Engineer: The target is a jacalin-type lectin domain-containing protein from Sistotremastrum: MSELSGIFEYQPLPPNHSIYARFNIGSLSFEYTGSISSHSGNNIPLSSQYATVYFNNFGELIGQSTFQGTIGTIDRLTVEIKLSSGVLIRALLSSTYFPAAEIGGVGSWRLIQSSGTSIHSQAPED

The starting nanobody, numbered sequentially along its chain, is: QVQLQESGGGLVQPGGSLRLSCAASGTSSVLLGLGWYRQAPGKERELVASILLDGTTNYAESVEGRFTISRDNVKNTLYLQMNSLKPEDTAMYYCRDLIRQSWGQGTQVTVSS

This is the structural model for those sequences.
Amino acid sequence: MSELSGIFEYQPLPPNHSIYARFNIGSLSFEYTGSISSHSGNNIPLSSQYATVYFNNFGELIGQSTFQGTIGTIDRLTVEIKLSSGVLIRALLSSTYFPAAEIGGVGSWRLIQSSGTSIHSQAPED
Amino acid sequence: QVQLQESGGGLVQPGGSLRLSCAASGTSSVLLGLGWYRQAPGKERELVASILLDGTTNYAESVEGRFTISRDNVKNTLYLQMNSLKPEDTAMYYCRDLIRQSWGQGTQVTVSS
Repeated sequence: MSELSGIFEYQPLPPNHSIYARFNIGSLSFEYTGSISSHSGNNIPLSSQYATVYFNNFGELIGQSTFQGTIGTIDRLTVEIKLSSGVLIRALLSSTYFPAAEIGGVGSWRLIQSSGTSIHSQAPED
Repeated sequence: QVQLQESGGGLVQPGGSLRLSCAASGTSSVLLGLGWYRQAPGKERELVASILLDGTTNYAESVEGRFTISRDNVKNTLYLQMNSLKPEDTAMYYCRDLIRQSWGQGTQVTVSS
């Protein structure tokens, strides 16, 4: 079982209706973008800087998979997203999230490789 | 695999204080979130307090204002300062790595006159 650290975002309201996660290793980034097609419970958007993906091999972080998950599980402080591939995404929340949200849908992985190009400017951080 | 070792429990009178410690080892990875849980006889294990890597904390309502969670990222150690202890705080206290959902063995706190 391997793990990578990253971020998680939950954007359940129009027009997005999505989840997003990104995990990094060296110059590689693995992004999962999922479209929510089933939803019950809380619809307040959130993000977490403390997410982890658990997987057995990198082939599981490629292509399309369905997901099912809960926003606000495990003492209302955790996100758990299970992919049909057996991949698990878990994230920690900065405050309790209640009531929980139950979500499901379809998403896909995207692999991004950095070339190491220098950046001349950065957007201000709010 | 992360290993968690609690210490600092004991017997104390009502109104007293204790400081619990939890030493984390067995990983070079950053511990994203840590928590203290407790379980009294006949009750379910409950979250007492949590702290994230950036210092963000959460407390159970029953302990807010009396307990303080903190962490030392250099020593890889989690603390719980427990003040104004009450008999209802009597429990086995457990340290937990929140993202990995792993547990320590626990340390007993008993508040009794």

Analyst: Structures and outcomes alike are computed rather than measured, with each effect drawn from a comparison of predicted interfaces.

Engineer: What does L53→M do in the binder's CDR2?

Analyst: It outperforms the starting design in silico and is carried forward. Both leucine and methionine lie against Y50, in a target loop. The more flexible methionine may fit the aromatic ring better, though the contact itself is unchanged.

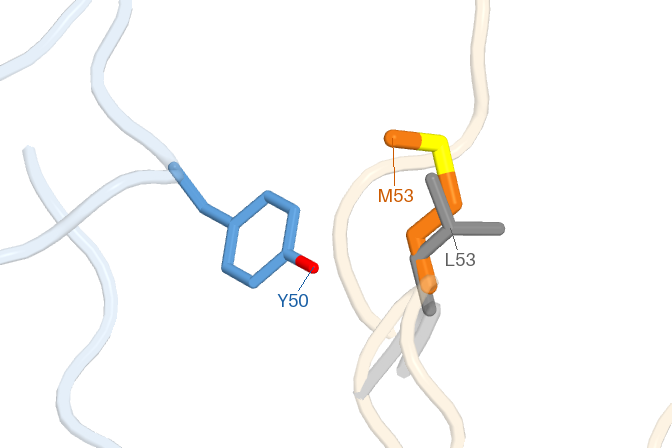
L53→M beside target Y50, with the old side chain gray, the new one orange and target residues blue. Dashes in these pictures mark polar contacts in a single prediction; only those that persist from model to model count as bonds in the text.

Engineer: What about S29→N, in CDR1?

Analyst: It scores about level with the best design so far, so serine stays. Either small polar side chain only grazes the target's E3, and asparagine appears to add nothing.

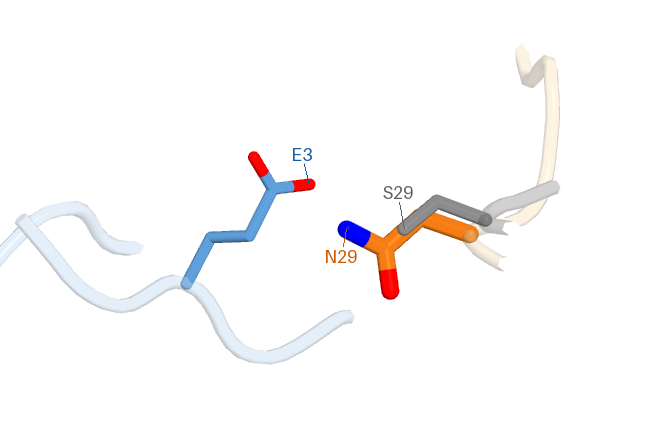
S29→N near target E3.

Engineer: And S29→L at the same position?

Analyst: The predicted effect is strongly negative. Leucine finds no lasting partner on the target. Binder M53 gains contact with target L92, but binder L32 loses target Y50 and binder I99 loses target T52. A hydrophobic residue here may disturb CDR1 and shift how the nanobody sits.

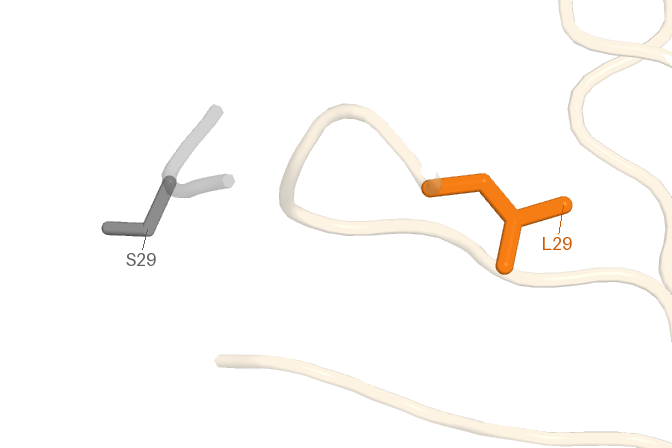
S29→L, with the old binder laid onto the new pose and no target residue close enough to draw.

Engineer: How does L98→V fare in CDR3?

Analyst: It scores far below the best design so far. Leucine rests against L92 on a target strand, whereas the valine variant cannot be placed reliably. Valine is shorter and branches nearer the backbone, so it may fail to reach that hydrophobic partner.

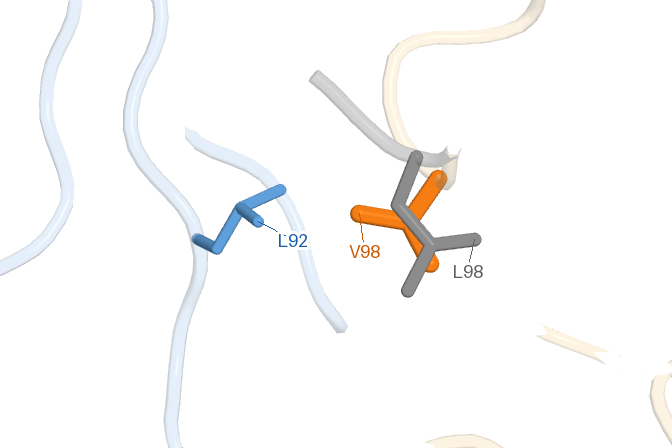
L98→V and target L92, with the variant laid onto the earlier design's pose.

Engineer: What happens with G33→A, in CDR1?

Analyst: This mutation is predicted to diminish binding sharply. Glycine just brushes the target's L92, and with alanine the binding arrangement becomes uncertain. There may be no room for a methyl group, or the loop may need a backbone shape that favors glycine.

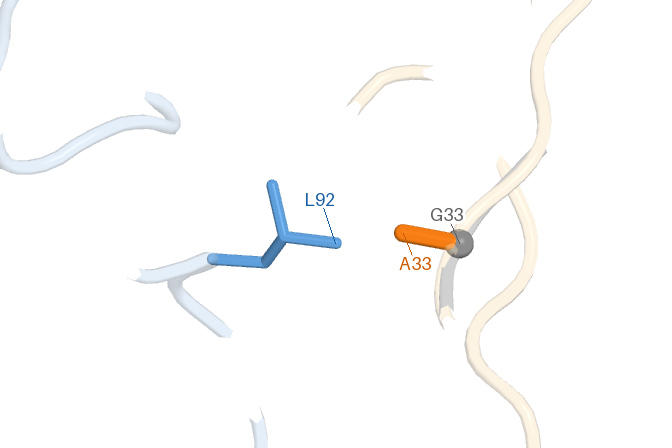
G33→A and target L92, with the variant laid onto the earlier design's pose.

Engineer: The next step is N58→Y, in CDR2. How does it do?

Analyst: It underperforms by a wide margin in silico. Asparagine lightly touches target L77, S94, S95 and T96, while tyrosine presses against L77 and T96. The closer contact does not explain the drop, although the ring could be too bulky beside this mostly polar loop.

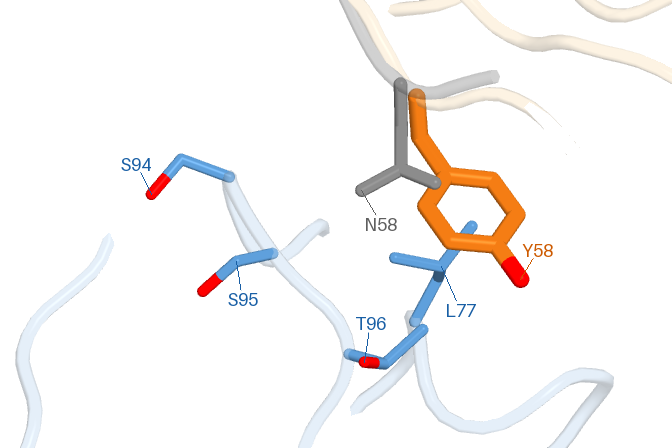
N58→Y among target L77, S94, S95 and T96.

Engineer: What does T56→K do, also in CDR2?

Analyst: The predicted effect is neutral, and threonine is retained. Both residues sit against the target's S94. Lysine can plausibly make that contact with its stem while leaving its charge in water.

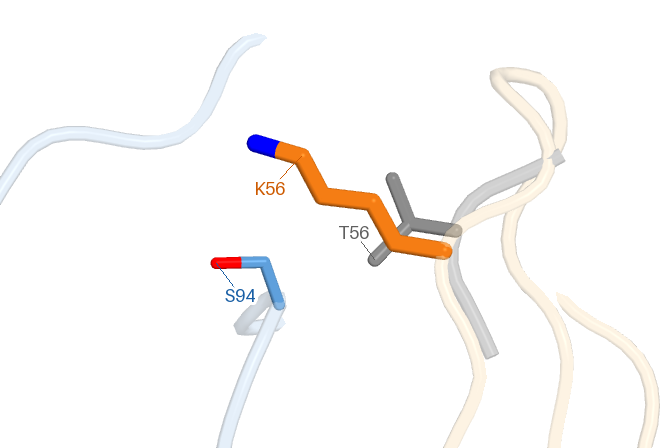
T56→K beside target S94.

Engineer: And T56→L?

Analyst: That scores far below the best design so far. Threonine's contact with target S94 fades to a glancing one with leucine. Since lysine is tolerated, this position may need a side chain with a polar group next to the serine.

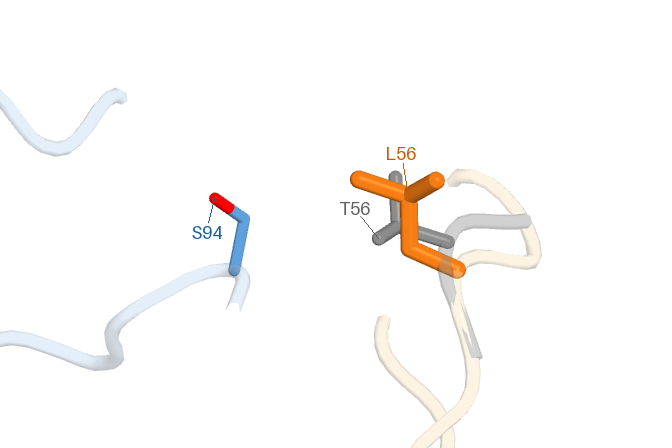
T56→L beside target S94.

Engineer: Back in CDR3, what comes of R100→K?

Analyst: It is predicted to diminish binding greatly. Lysine preserves arginine's salt bridge to target E3, but the neighboring binder residue I99 loses its backbone hydrogen bond to target Y54. Positive charge alone seems insufficient, and arginine's longer reach and broad tip may hold the loop in place.

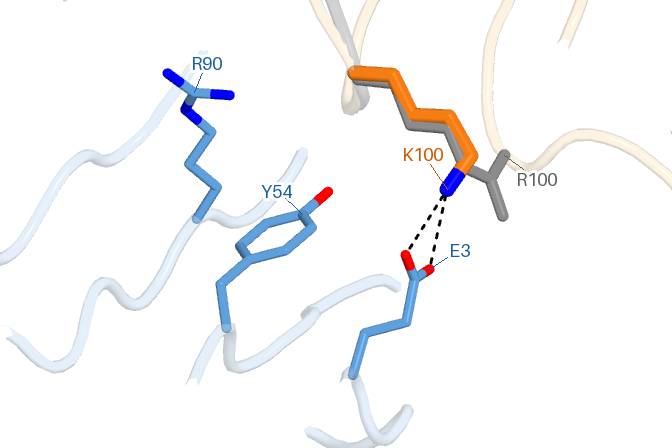
R100→K with target E3, Y54 and R90.

Engineer: How about Q101→K, one residue along?

Analyst: It underperforms heavily in silico. Glutamine lies against target I74 and R90 and hydrogen bonds to E80. Lysine forms a salt bridge with E80, but gives up I74 and brings its positive charge close to R90. Binder Y37 and I99 also lose their packing with target D75 and T52, respectively. Repulsion and poorer fit probably outweigh the new bridge.

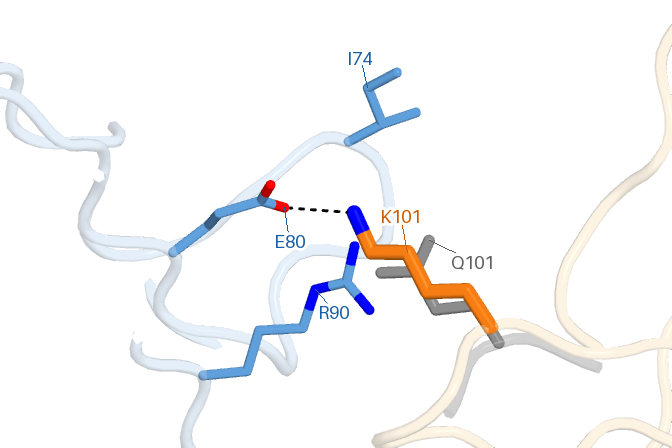
Q101→K with target I74, E80 and R90.

Engineer: What is the effect of R100→V?

Analyst: The predicted effect is large and negative. Valine has no charge to replace arginine's salt bridge with target E3, and the variant has no dependable placement. Together with the lysine result, this suggests that both arginine's charge and its shape matter.

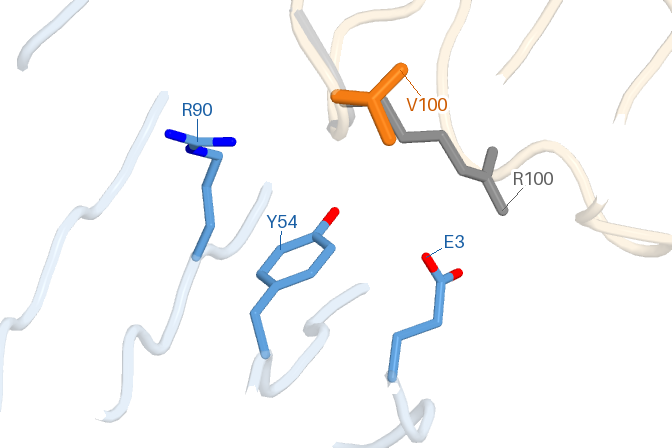
R100→V with target E3, Y54 and R90, the variant laid onto the earlier design's pose.

Engineer: What happens with D54→N, in CDR2?

Analyst: It is predicted to boost binding, and N54 joins M53 in the best design so far. Aspartate lies against target Y50, hydrogen bonding through both backbone and side chain. Asparagine keeps the packing and the backbone bond at this step. These contacts do not explain the gain, but a neutral amide may be easier to shield from water beside the ring.

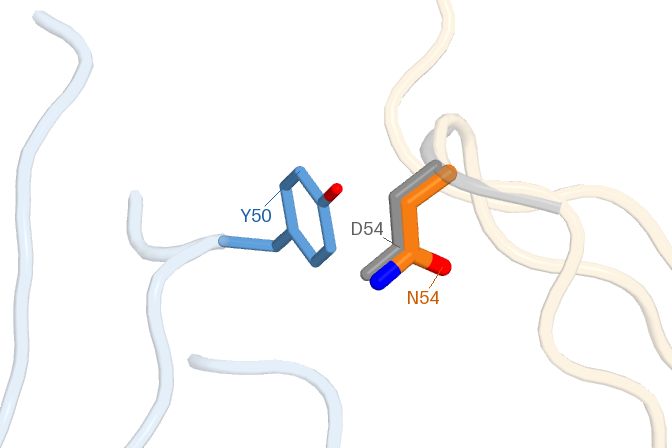
D54→N beside target Y50.

Engineer: And I99→K, in CDR3?

Analyst: The variant scores far below the best design so far. Isoleucine nestles among target T52, R90, A91 and L92, with backbone hydrogen bonds to Y54 and R90. With lysine, no convincing complex emerges. Burying a positive charge on this strand surface, next to R90, is likely to be costly.

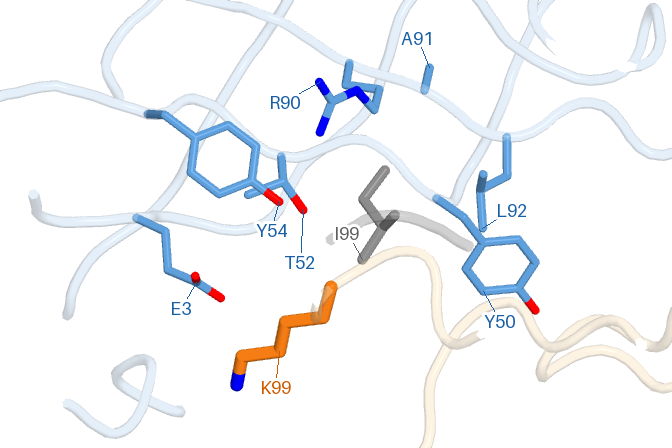
I99→K with target T52, Y54, R90, A91 and L92, the variant laid onto the earlier design's pose.

Engineer: How does Q101→L fare?

Analyst: It outperforms the best design so far in silico and is kept alongside M53 and N54. In the preceding design, glutamine rests only against target R90, while leucine contacts both I74 and R90. A nonpolar side chain probably suits I74 and the hydrocarbon stem of R90, without the repulsion that lysine brings.

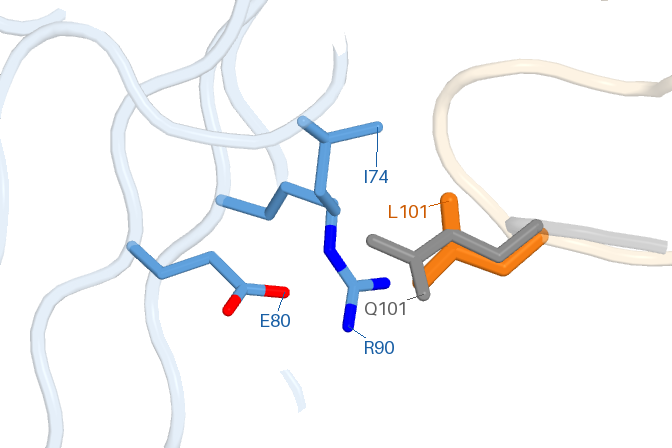
Q101→L with target I74, E80 and R90.

Engineer: From there, what does L101→H do?

Analyst: Its predicted effect is strongly negative, so leucine stays. Histidine still meets target I74 and R90 and adds a hydrogen bond to R90. However, binder N58 loses target L77, and binder I99 loses target T52. The rigid polar ring may shift the wider interface at a cost the new bond cannot repay.

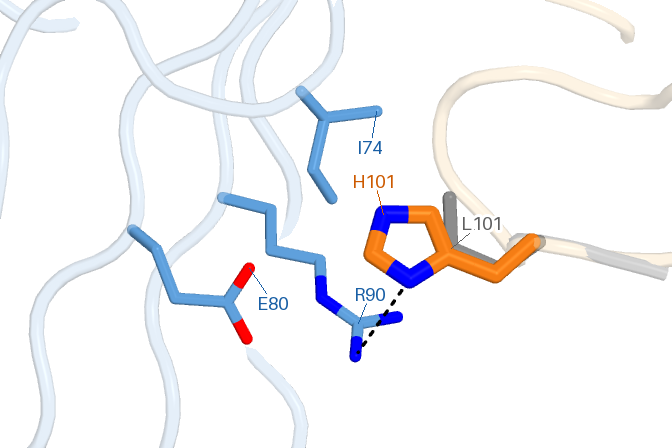
L101→H with target I74, E80 and R90.

Engineer: What about S50→W, in the binder's CDR2?

Analyst: It underperforms severely in silico. Serine skims target L77, and tryptophan makes fuller contact with it. But binder N58 loses its own contact with L77, and binder N54 loses its backbone hydrogen bond to target Y50. The large ring may wedge CDR2 out of position.

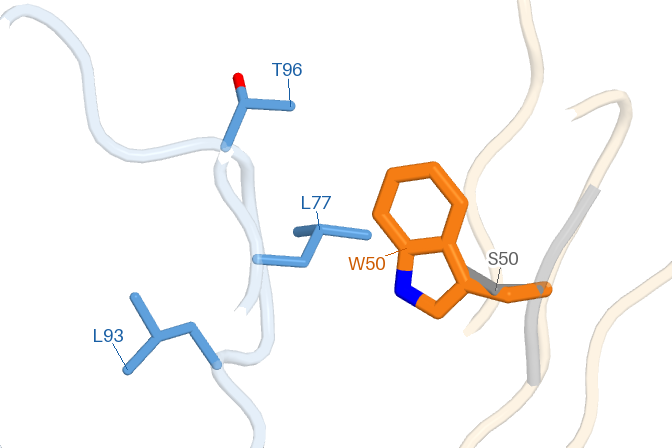
S50→W with target L77, L93 and T96.

Engineer: Which design is best overall?

Analyst: The one carrying L53→M, D54→N and Q101→L, which scores far above the start and has a confidently predicted interface: QVQLQESGGGLVQPGGSLRLSCAASGTSSVLLGLGWYRQAPGKERELVASILMNGTTNYAESVEGRFTISRDNVKNTLYLQMNSLKPEDTAMYYCRDLIRLSWGQGTQVTVSS

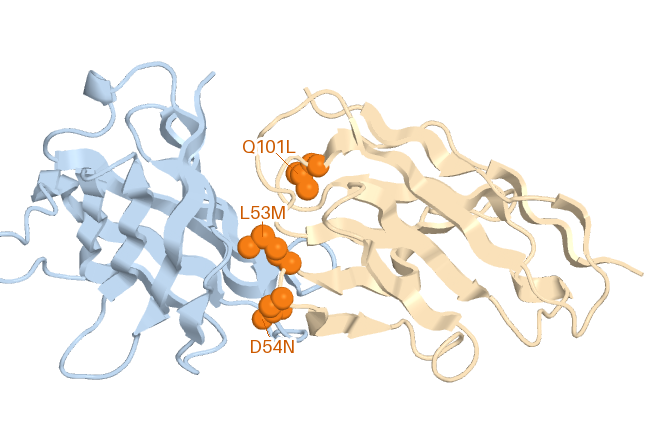
The final complex, with the target pale blue, the binder pale orange and the changed side chains M53, N54 and L101 as orange spheres.

Engineer: What does this target want from a binder?

Analyst: The predictions favor a closely fitted, largely hydrophobic CDR3. That means leucine at 98 against target L92, isoleucine at 99 among target T52, R90, A91 and L92, and leucine at 101 against target I74 and R90. Arginine at 100 supplies the salt bridge to target E3.

Around the target's Y50, they favor methionine at binder position 53 and neutral asparagine at 54, supported by binder L32 and L52. Near target S94, threonine or lysine suits position 56, and asparagine suits 58. Framework residues Y37 and L47 meet target D75, though no step tests them.

The predictions disfavor added bulk at binder positions 33, 50 and 58, leucine at 29 or 56, valine at 98 or 100, lysine anywhere from 99 to 101, and histidine at 101. A new salt bridge, hydrogen bond or aromatic contact is a poor trade in these predictions when existing contacts are lost elsewhere.